# An antibody against a Marispirochaeta ferredoxin

A proline sits just after a cysteine in one loop of this ferredoxin from Marispirochaeta, offering its nonpolar ring amid a run of glutamates and aspartates. That loop, another loop and the neighbouring helices formed the site for an antibody Fv.

Target: MRVTINKQQCVGCGLCEELLPEVFIMQNQKSRVKQEGLKKADKYEVLTIAEDCPAEAIIVSENADDES

Starting antibody: VH: QVQLQESGPGLVEPSGTLSLTCAVSGGPMLPHHLWTWVRQTPGTGLEWIGEISYSGITNYNPSLKSRVTISVDKSKNQFSLKLSSVIAADTAAYYCARRIYYYNTPSYWGQGTLVTVSS VL: DIQMTQSPSSLSASVGDRVSITCRASQNINSNINWYQQKPGKAPKLLINALGLRRSGVPSRVSGSGSGTDFTLTISSLQSEDFATYYCQQALSLPLTFGQGTKVEIK

Structure prediction before any mutation:
Amino acid sequence: MRVTINKQQCVGCGLCEELLPEVFIMQNQKSRVKQEGLKKADKYEVLTIAEDCPAEAIIVSENADDES
Amino acid sequence: QVQLQESGPGLVEPSGTLSLTCAVSGGPMLPHHLWTWVRQTPGTGLEWIGEISYSGITNYNPSLKSRVTISVDKSKNQFSLKLSSVIAADTAAYYCARRIYYYNTPSYWGQGTLVTVSS
Amino acid sequence: DIQMTQSPSSLSASVGDRVSITCRASQNINSNINWYQQKPGKAPKLLINALGLRRSGVPSRVSGSGSGTDFTLTISSLQSEDFATYYCQQALSLPLTFGQGTKVEIK
């Protein structure tokens, strides 16, 4: 599972960090993804936090993380 | 993507109890979610009925509070509406929806179901 | 309870027209307003949330403005897919309350 932040859309509300601090951190008033936390995260919880983003700035796609 | 679907009897007798269930699929119920009921008639438009949190805390529209019970069943990923002592004016399309605690914005809605109060 | 008064109740316009729908709150709600579109047989669809953010898939010709008690939804160049009923909803406090709706008919 690949997760990226559309920084232009992100409004810096901090909701993602509050709800899932293992995966999201605010830096310079924009959300960032913590890759080590993402590896351990529940897929449906991450997808749900993306749905809850009021700016729709959290982009989730599949299969990018499965390459080794 | 979360999906919500209302179900229940489409016809209720006057003075009876309207009973609906909303099935939630495509995602979990989480502690910050509020599970909402809204109804709509051509005459009265959209009316917020109330909501329930993951932990079971409810808020009801004061206009309906004496007749409304909303409950959540976390094991079935469902929440429900009961409206007692129904009258013809309770005939409406009933929608379930999801919002989050931080924003009073129901963002994901079910398809709606028509409930008719008639003898 | 905060009452939301919408006007007009209906309007007719041609493709390409600029249309405006107004909503007045019975008390100051700052900028706490949601806007919805509803087509026959469908649930309301959120267009603009209470942060003033347009939902994905909502075209840029649809915009909201205002603060305090007076709010406007504007469609800058009406398209055939814009015929629908539009609702405002105050997002400041419970109970959540909606305007009575504005039906937009395309000539």
């Amino acid at each position: 599972m690949r997760v990226t932040i559309n920084k232009q859309q992100c409004v810096g509300c901090g909701l993602c960090e509050e709800l899932l601090p293992e995966v999201f951190i605010m830096q310079n008033q924009k959300s960032r993804v913590k890759q080590e936390g993402l590896k351990k995260a529940d897929k449906y919880e991450v997808l749900t936090i993306a749905e809850d983003c009021p700016a729709e700035a959290i982009i989730v796609s599949e299969n990018a993380d499965d390459e080794s | 993507q979360v999906q919500l679907q209302e179900s229940g009897p489409g016809l209720v007798e006057p003075s009876g109890t309207l009973s609906l269930t909303c099935a939630v699929s495509g995602g979990p119920m989480l502690p910050h979610h509020l599970w909402t009921w809204v109804r709509q008639t051509p005459g009265t438009g959209l009316e917020w009925i109330g909501e329930i949190s993951y932990s079971g805390i409810t808020n009801y529209n004061p206009s309906l509070k004496s007749r409304v019970t909303i409950s959540v069943d976390k094991s079935k990923n469902q929440f429900s509406l009961k409206l007692s002592s129904v009258i013809a004016a309770d005939t409406a399309a009933y929608y379930c929806a999801r919002r989050i605690y931080y924003y009073n914005t129901p963002s994901y809605w079910g398809q709606g179901t028509l409930v008719t109060v008639s003898s | 309870d905060i009452q939301m008064t919408q006007s007009p109740s209906s309007l007719s316009a041609s493709v390409g027209d600029r249309v405006s729908i107004t909503c007045r709150a019975s008390q100051n709600i700052n900028s706490n307003i949601n806007w919805y579109q509803q087509k026959p047989g469908k649930a309301p669809k959120l267009l603009i949330n209470a942060l003033g953010l347009r939902r994905s898939g909502v075209p840029s010709r649809v915009s909201g403005s205002g603060s305090g008690t007076d709010f406007t939804l504007t469609i800058s160049s009406l398209q055939s897919e814009d015929f629908a009923t539009y609702y405002c909803q105050q997002a400041l406090s419970l109970p959540l309350t909606f305007g009575q709706g504005t039906k937009v008919e395309i000539k």

Every structure and binding verdict here came from computation, not measurement. Numbering runs sequentially along each chain, not by an antibody scheme.

At the start, heavy-chain Arg98 formed salt bridges with target Glu51 and Asp52, while the light chain met the target loop from Pro54 to Glu56. Each step was built on the current lead, initially this antibody, and compared with it.

Step 1. Heavy-chain p.Tyr103Ile and p.Tyr108Val, both in CDR-H3, were predicted to be harmful. Tyr103 had rested on target Pro54, which isoleucine only grazed. Valine lost Tyr108's packing and backbone hydrogen bond at target Glu51, and heavy-chain Val2 also let go of that glutamate. The shorter side chains probably lacked reach, and new contacts elsewhere did not compensate.

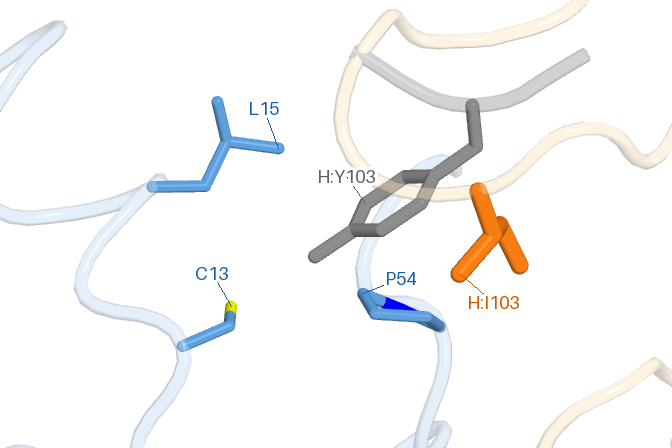
Heavy-chain p.Tyr103Ile near target Cys13, Leu15 and Pro54, with the old side chain gray, the new one orange and target residues blue. Throughout, dashed lines are the polar contacts of just the one model drawn; the discussion ignores those that don't recur across predictions.

Step 2. Heavy-chain p.His33Gln and p.Asn104Leu were predicted to be harmless but brought no gain, so the lead stayed. In CDR-H1, glutamine preserved histidine's hydrogen bond to target Asp52, as its amide can also donate one. Position 104 had no lasting target contact either way.

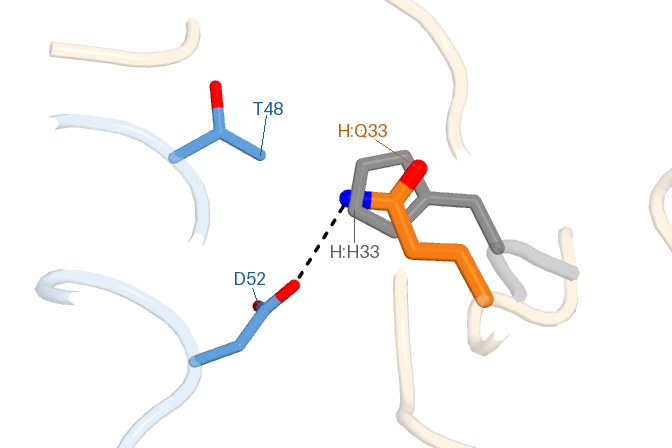
Heavy-chain p.His33Gln near target Thr48 and Asp52.

Step 3. Heavy-chain p.Tyr103Trp with light-chain p.Ser56Gly was also predicted to be harmless, and was not adopted. Tryptophan kept an aromatic face on target Pro54 and reached target Leu15 too. Glycine, in CDR-L2, gave up serine's side-chain hydrogen bond to target Glu56 but retained the backbone one.

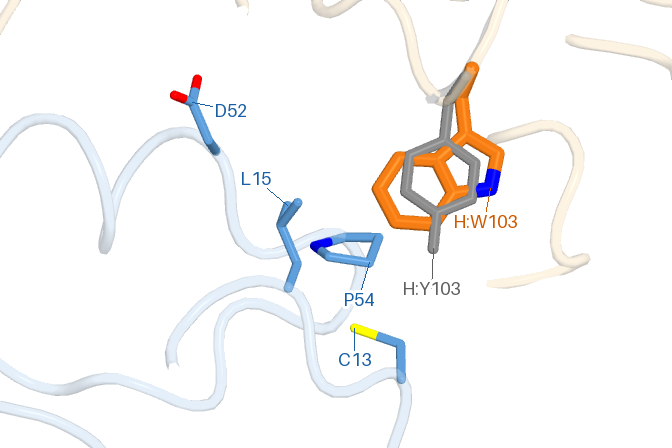
Heavy-chain p.Tyr103Trp near target Leu15 and Pro54.

Step 4. Heavy-chain p.Arg98His and p.Ile100Leu were predicted to be severely harmful, leaving no reliable model of the complex. Arg98 had paired with target Glu51 and Asp52, and Ile100 had lain against Asp52. Histidine, shorter and mostly uncharged, would probably replace those salt bridges poorly.

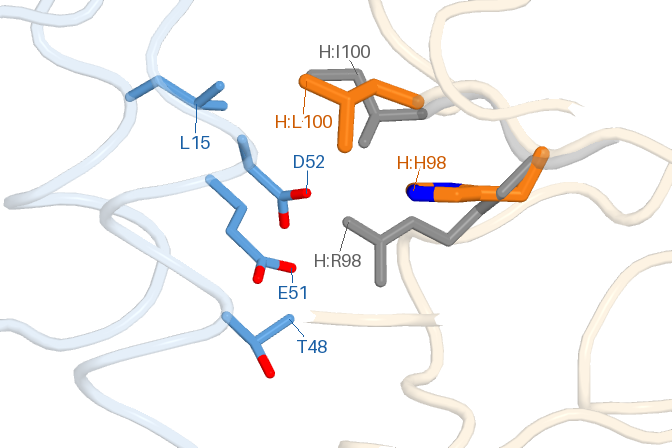
Heavy-chain p.Arg98His and p.Ile100Leu near target Glu51 and Asp52.

Step 5. Heavy-chain p.Gly26Asp and light-chain p.Leu53Tyr were predicted to be harmful. Position 26 still only brushed target Tyr44, and tyrosine met target Val11 and Ala55 as leucine had. The contacts did not explain the decline, though added negative charge might suit this acidic target badly.

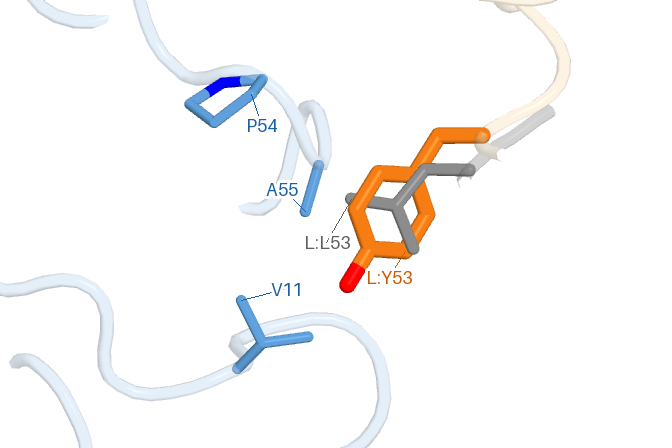
Light-chain p.Leu53Tyr near target Val11 and Ala55.

Step 6. Heavy-chain p.Ser55Glu with p.Ile100Leu proved harmful in the prediction, again without an evident cause. Position 55, in CDR-H2, stayed clear of the target, and leucine kept the contact with target Asp52. Since a complex still formed with Leu100, the larger loss in step 4 probably involved removing Arg98.

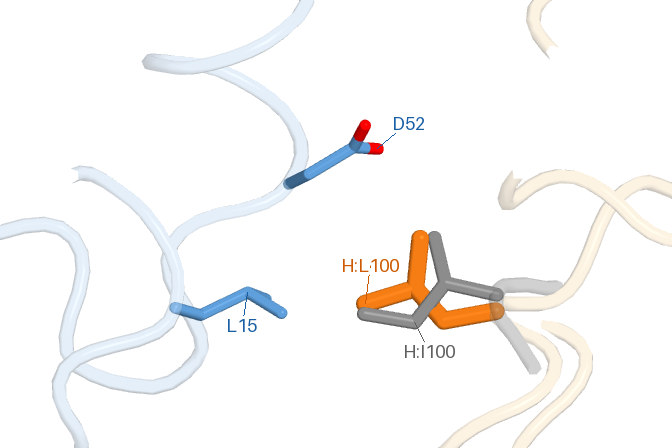
Heavy-chain p.Ile100Leu near target Leu15 and Asp52.

Step 7. Light-chain p.Leu51His and p.Ser56Leu were predicted to be very harmful, and the antibody could not be placed with confidence. Leu51 had covered target Pro54, while Ser56 had hydrogen-bonded to target Glu56. The pair put a polar group by a nonpolar ring and a greasy one by a charge, and either mismatch could have mattered.

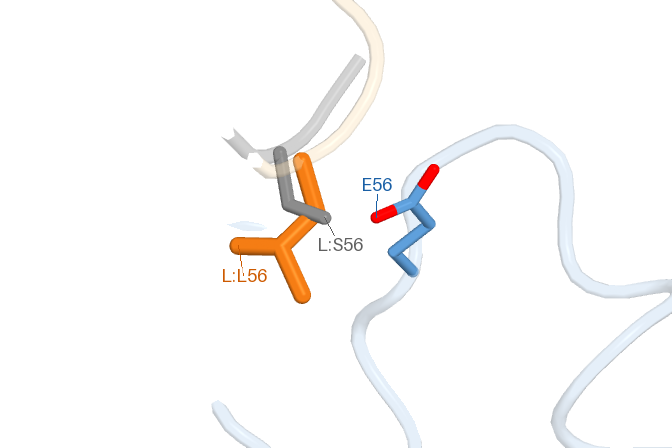
Light-chain p.Ser56Leu near target Glu56.

Step 8. Heavy-chain p.Gly26His and light-chain p.Ser56Gln left the prediction about level: harmless, but not retained. Histidine hardly met target Tyr44. Glutamine, like glycine earlier, held target Glu56 through the antibody's backbone alone, suggesting that serine's hydroxyl was dispensable.

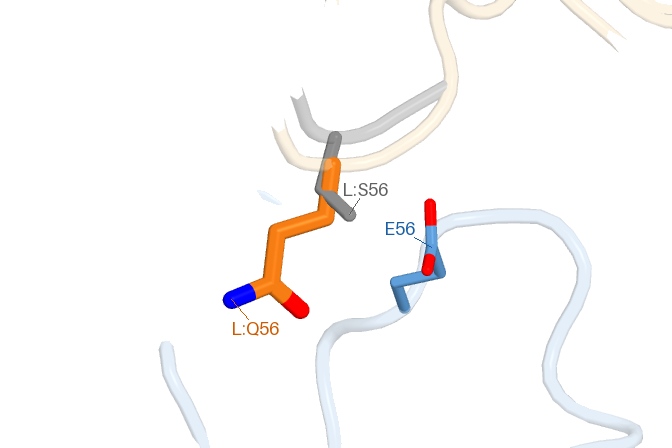
Light-chain p.Ser56Gln near target Glu56.

Step 9. Heavy-chain p.Tyr108Thr and light-chain p.Asn49Thr were predicted to be highly harmful, with no dependable binding arrangement. Tyr108 and framework residue Asn49 had hydrogen-bonded to the target backbone at Glu51 and Pro54, respectively. Threonine can make such bonds, but may have been too short here.

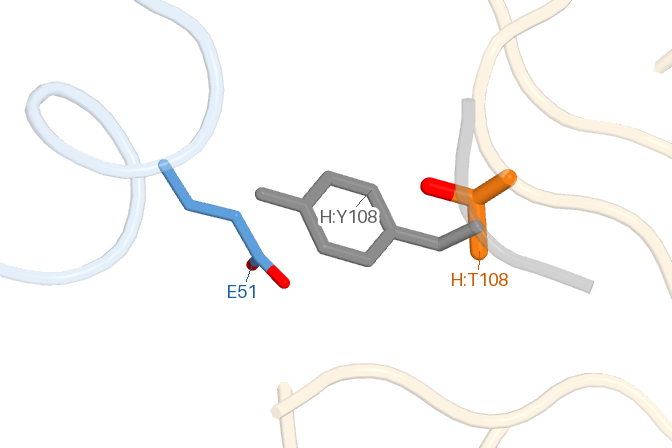
Heavy-chain p.Tyr108Thr near target Glu51.

Step 10. For heavy-chain p.Tyr103Asn with light-chain p.Leu53Tyr, the predicted effect was severely harmful, and the docking became uncertain. The original residues had packed against target Pro54 and against Val11 and Ala55, respectively. Tyr53 had allowed a complex in step 5, so losing the aromatic ring at 103 probably contributed.

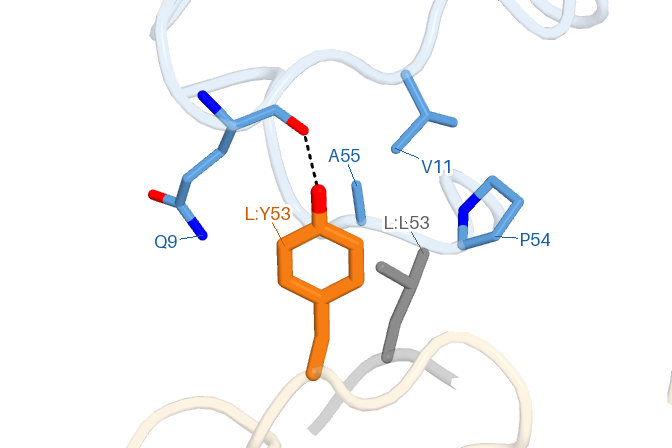
Light-chain p.Leu53Tyr near target Val11, Pro54 and Ala55.

Step 11. Heavy-chain p.Gly27Val and p.Tyr102Pro were predicted to be very harmful, yielding no trustworthy complex. Gly27 had only skimmed target Thr48, but Tyr102 had packed against target Leu15 and Glu18 and hydrogen-bonded to the latter. Proline cannot donate that bond, and both substitutions may have constrained their loops.

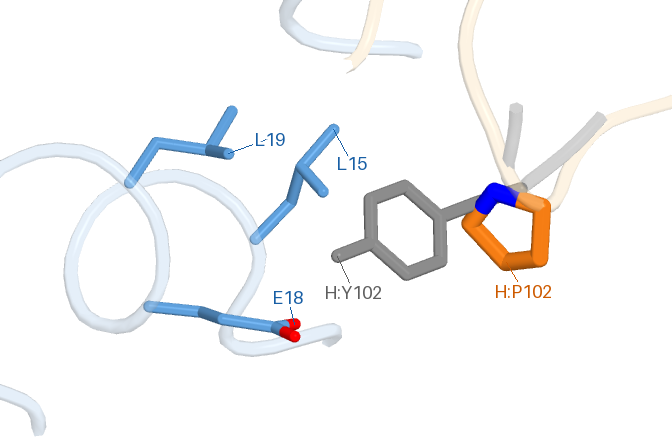
Heavy-chain p.Tyr102Pro near target Leu15, Glu18 and Leu19.

Step 12. Heavy-chain p.Leu30Tyr and light-chain p.Ser56Arg were predicted to be helpful and became the current lead. Tyrosine kept leucine's contact with target Thr48, then extended along the helix to pack on target Glu45 and hydrogen-bond to its backbone. Arginine lay against target Glu56, adding a salt bridge and a bond to its backbone. Longer polar side chains plausibly suited both spots, though their shares could not be separated.

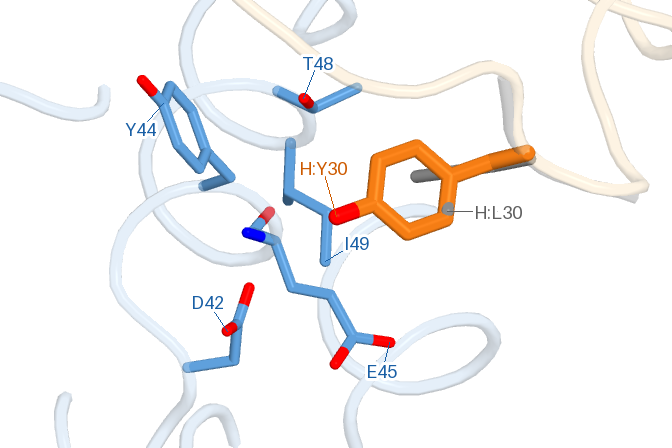
Heavy-chain p.Leu30Tyr near target Glu45 and Thr48.

Step 13. Heavy-chain p.Pro28Gly and p.Tyr30Arg were predicted to be harmful. Glycine exchanged proline's packing on target Tyr44 for a backbone hydrogen bond. Arginine gained a salt bridge with target Glu45 but lost tyrosine's bond to that residue's backbone and its contact with target Thr48. The charge apparently did not repay the lost packing or rigidity.

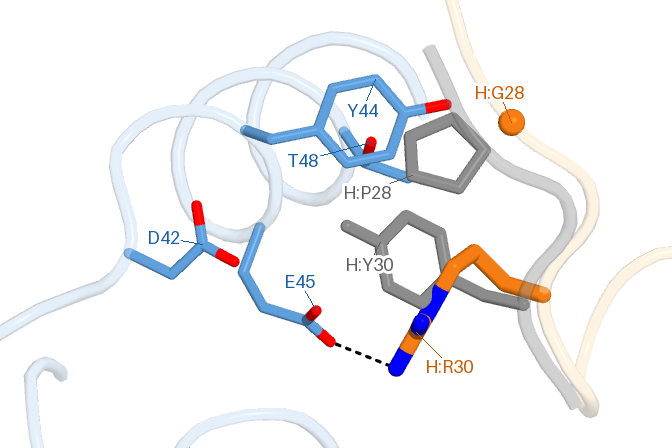
Heavy-chain p.Tyr30Arg and p.Pro28Gly near target Tyr44, Glu45 and Thr48.

Step 14. Heavy-chain p.Tyr102Arg with light-chain p.Arg54Gln was predicted to be helpful, and both were carried forward. Arginine still packed on target Leu15, replaced the hydrogen bond to target Glu18 with a salt bridge, and bonded to the backbone of target Cys13. Heavy-chain Tyr101 picked up a hydrogen bond to Glu18. Light-chain position 54 remained marginal, making Arg102 the likelier contributor, although it was not tested alone.

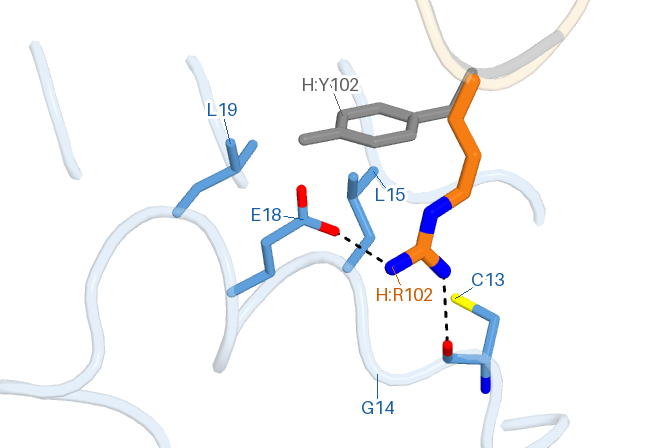
Heavy-chain p.Tyr102Arg near target Cys13, Leu15 and Glu18.

Step 15. Heavy-chain p.Ile100Val and p.Tyr108Gln came out as harmful in the prediction. In the current lead, Ile100 touched target Leu15 and Asp52, but the smaller valine reached only Asp52. Glutamine scarcely met target Glu51, and heavy-chain Val2 detached as in step 1, suggesting that Tyr108's ring supported this corner.

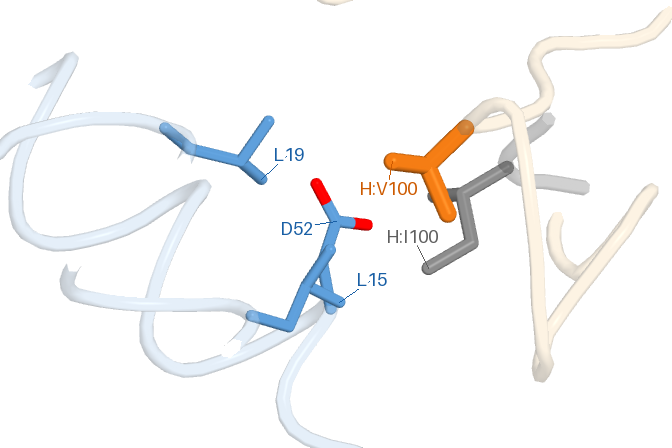
Heavy-chain p.Ile100Val near target Leu15 and Asp52.

Step 16. Heavy-chain p.Gly26Ala and p.His32Tyr were predicted to be helpful and joined the current lead. Alanine stayed on the fringe near target Tyr44. Tyrosine preserved histidine's packing on target Leu19 but hydrogen-bonded to target Glu45 instead of Asp52, while heavy-chain Tyr30 gained a bond to target Asp42. Tyrosine's longer reach may have seated CDR-H1 better.

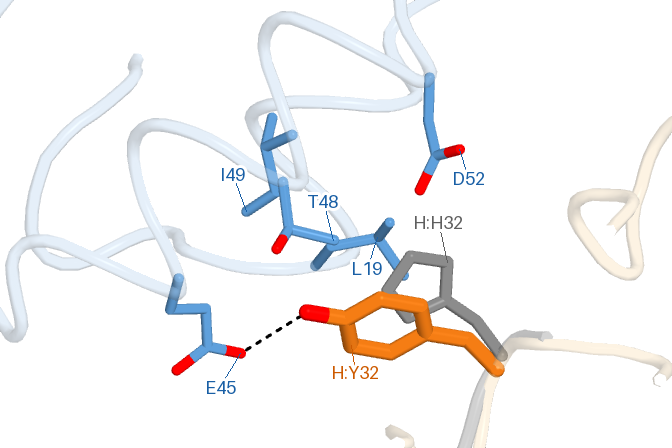
Heavy-chain p.His32Tyr near target Leu19, Glu45 and Asp52.

Step 17. Heavy-chain p.Pro28Asn and p.Tyr101Arg were predicted to be harmful. Asparagine largely lost proline's contact with target Tyr44. Arginine dropped tyrosine's hydrogen bond to target Glu18 and found no stable partner, suggesting that positive charge needed the right placement even on an acidic surface.

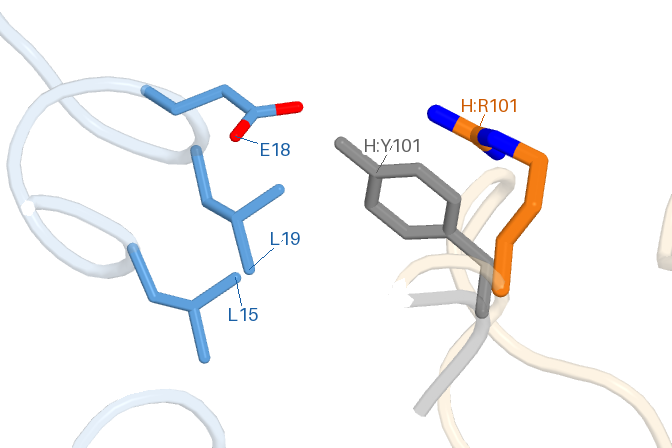
Heavy-chain p.Tyr101Arg near target Leu15, Glu18 and Leu19.

Step 18. Heavy-chain p.Gly27Asp and p.Tyr32Asp were predicted to be strongly harmful. Asp27 gained a hydrogen bond to target Thr48 but sat close to target Glu51. Asp32 still touched target Leu19, yet lost the bond to target Glu45 and lay near target Asp52. Repulsion between like charges was the probable cause.

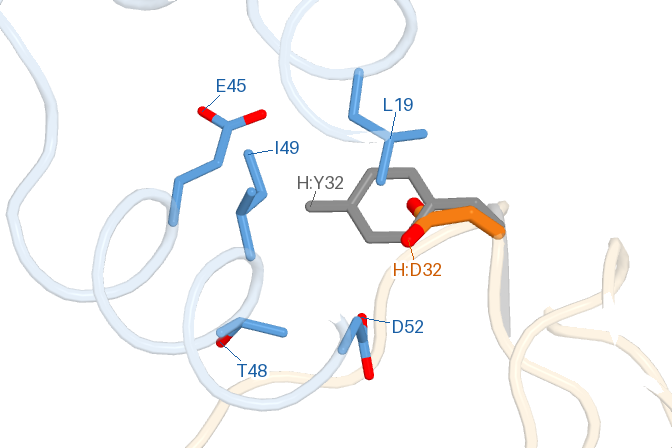
Heavy-chain p.Tyr32Asp near target Leu19, Glu45 and Asp52.

The best design was the lead from step 16, predicted to be far better than the start, with a confidently modelled interface. It carried heavy-chain p.Gly26Ala, p.Leu30Tyr, p.His32Tyr and p.Tyr102Arg, plus light-chain p.Arg54Gln and p.Ser56Arg.

Final antibody: VH: QVQLQESGPGLVEPSGTLSLTCAVSAGPMYPYHLWTWVRQTPGTGLEWIGEISYSGITNYNPSLKSRVTISVDKSKNQFSLKLSSVIAADTAAYYCARRIYRYNTPSYWGQGTLVTVSS VL: DIQMTQSPSSLSASVGDRVSITCRASQNINSNINWYQQKPGKAPKLLINALGLQRRGVPSRVSGSGSGTDFTLTISSLQSEDFATYYCQQALSLPLTFGQGTKVEIK

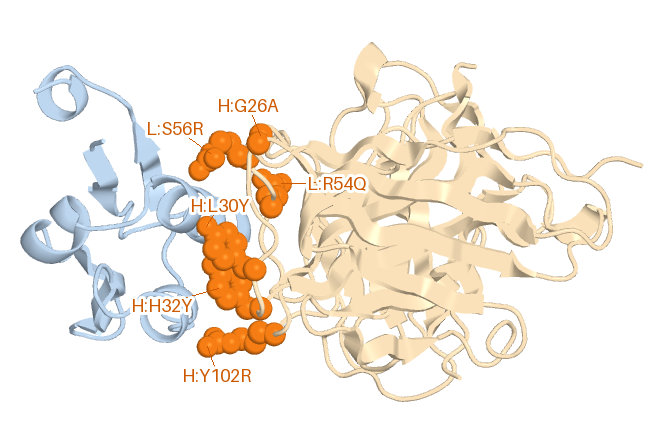
The final complex, with the target pale blue, the antibody pale orange and side chains that differ from the start as orange spheres.

Because substitutions came in pairs, preferences at single positions remain inferences. The predictions favored arginines placed directly against the target's acids: heavy-chain 98 at Glu51 and Asp52, heavy-chain 102 at Glu18, and light-chain 55 and 56 at Glu56. They favored tyrosines at heavy-chain 30, 32, 101 and 108 for reach and hydrogen bonding, with a donor such as histidine or glutamine at 33.

For the target's nonpolar spots, they favored a large aromatic at heavy-chain 103 over Pro54, flanked by light-chain Leu51 and Leu53, with light-chain Asn49 bonding to the backbone. Heavy-chain Pro28 suited target Tyr44, and heavy-chain Ile100 suited target Leu15. They argued against adding acidic residues, shrinking the contacting aromatics, or introducing arginine at the expense of existing packing and hydrogen bonds.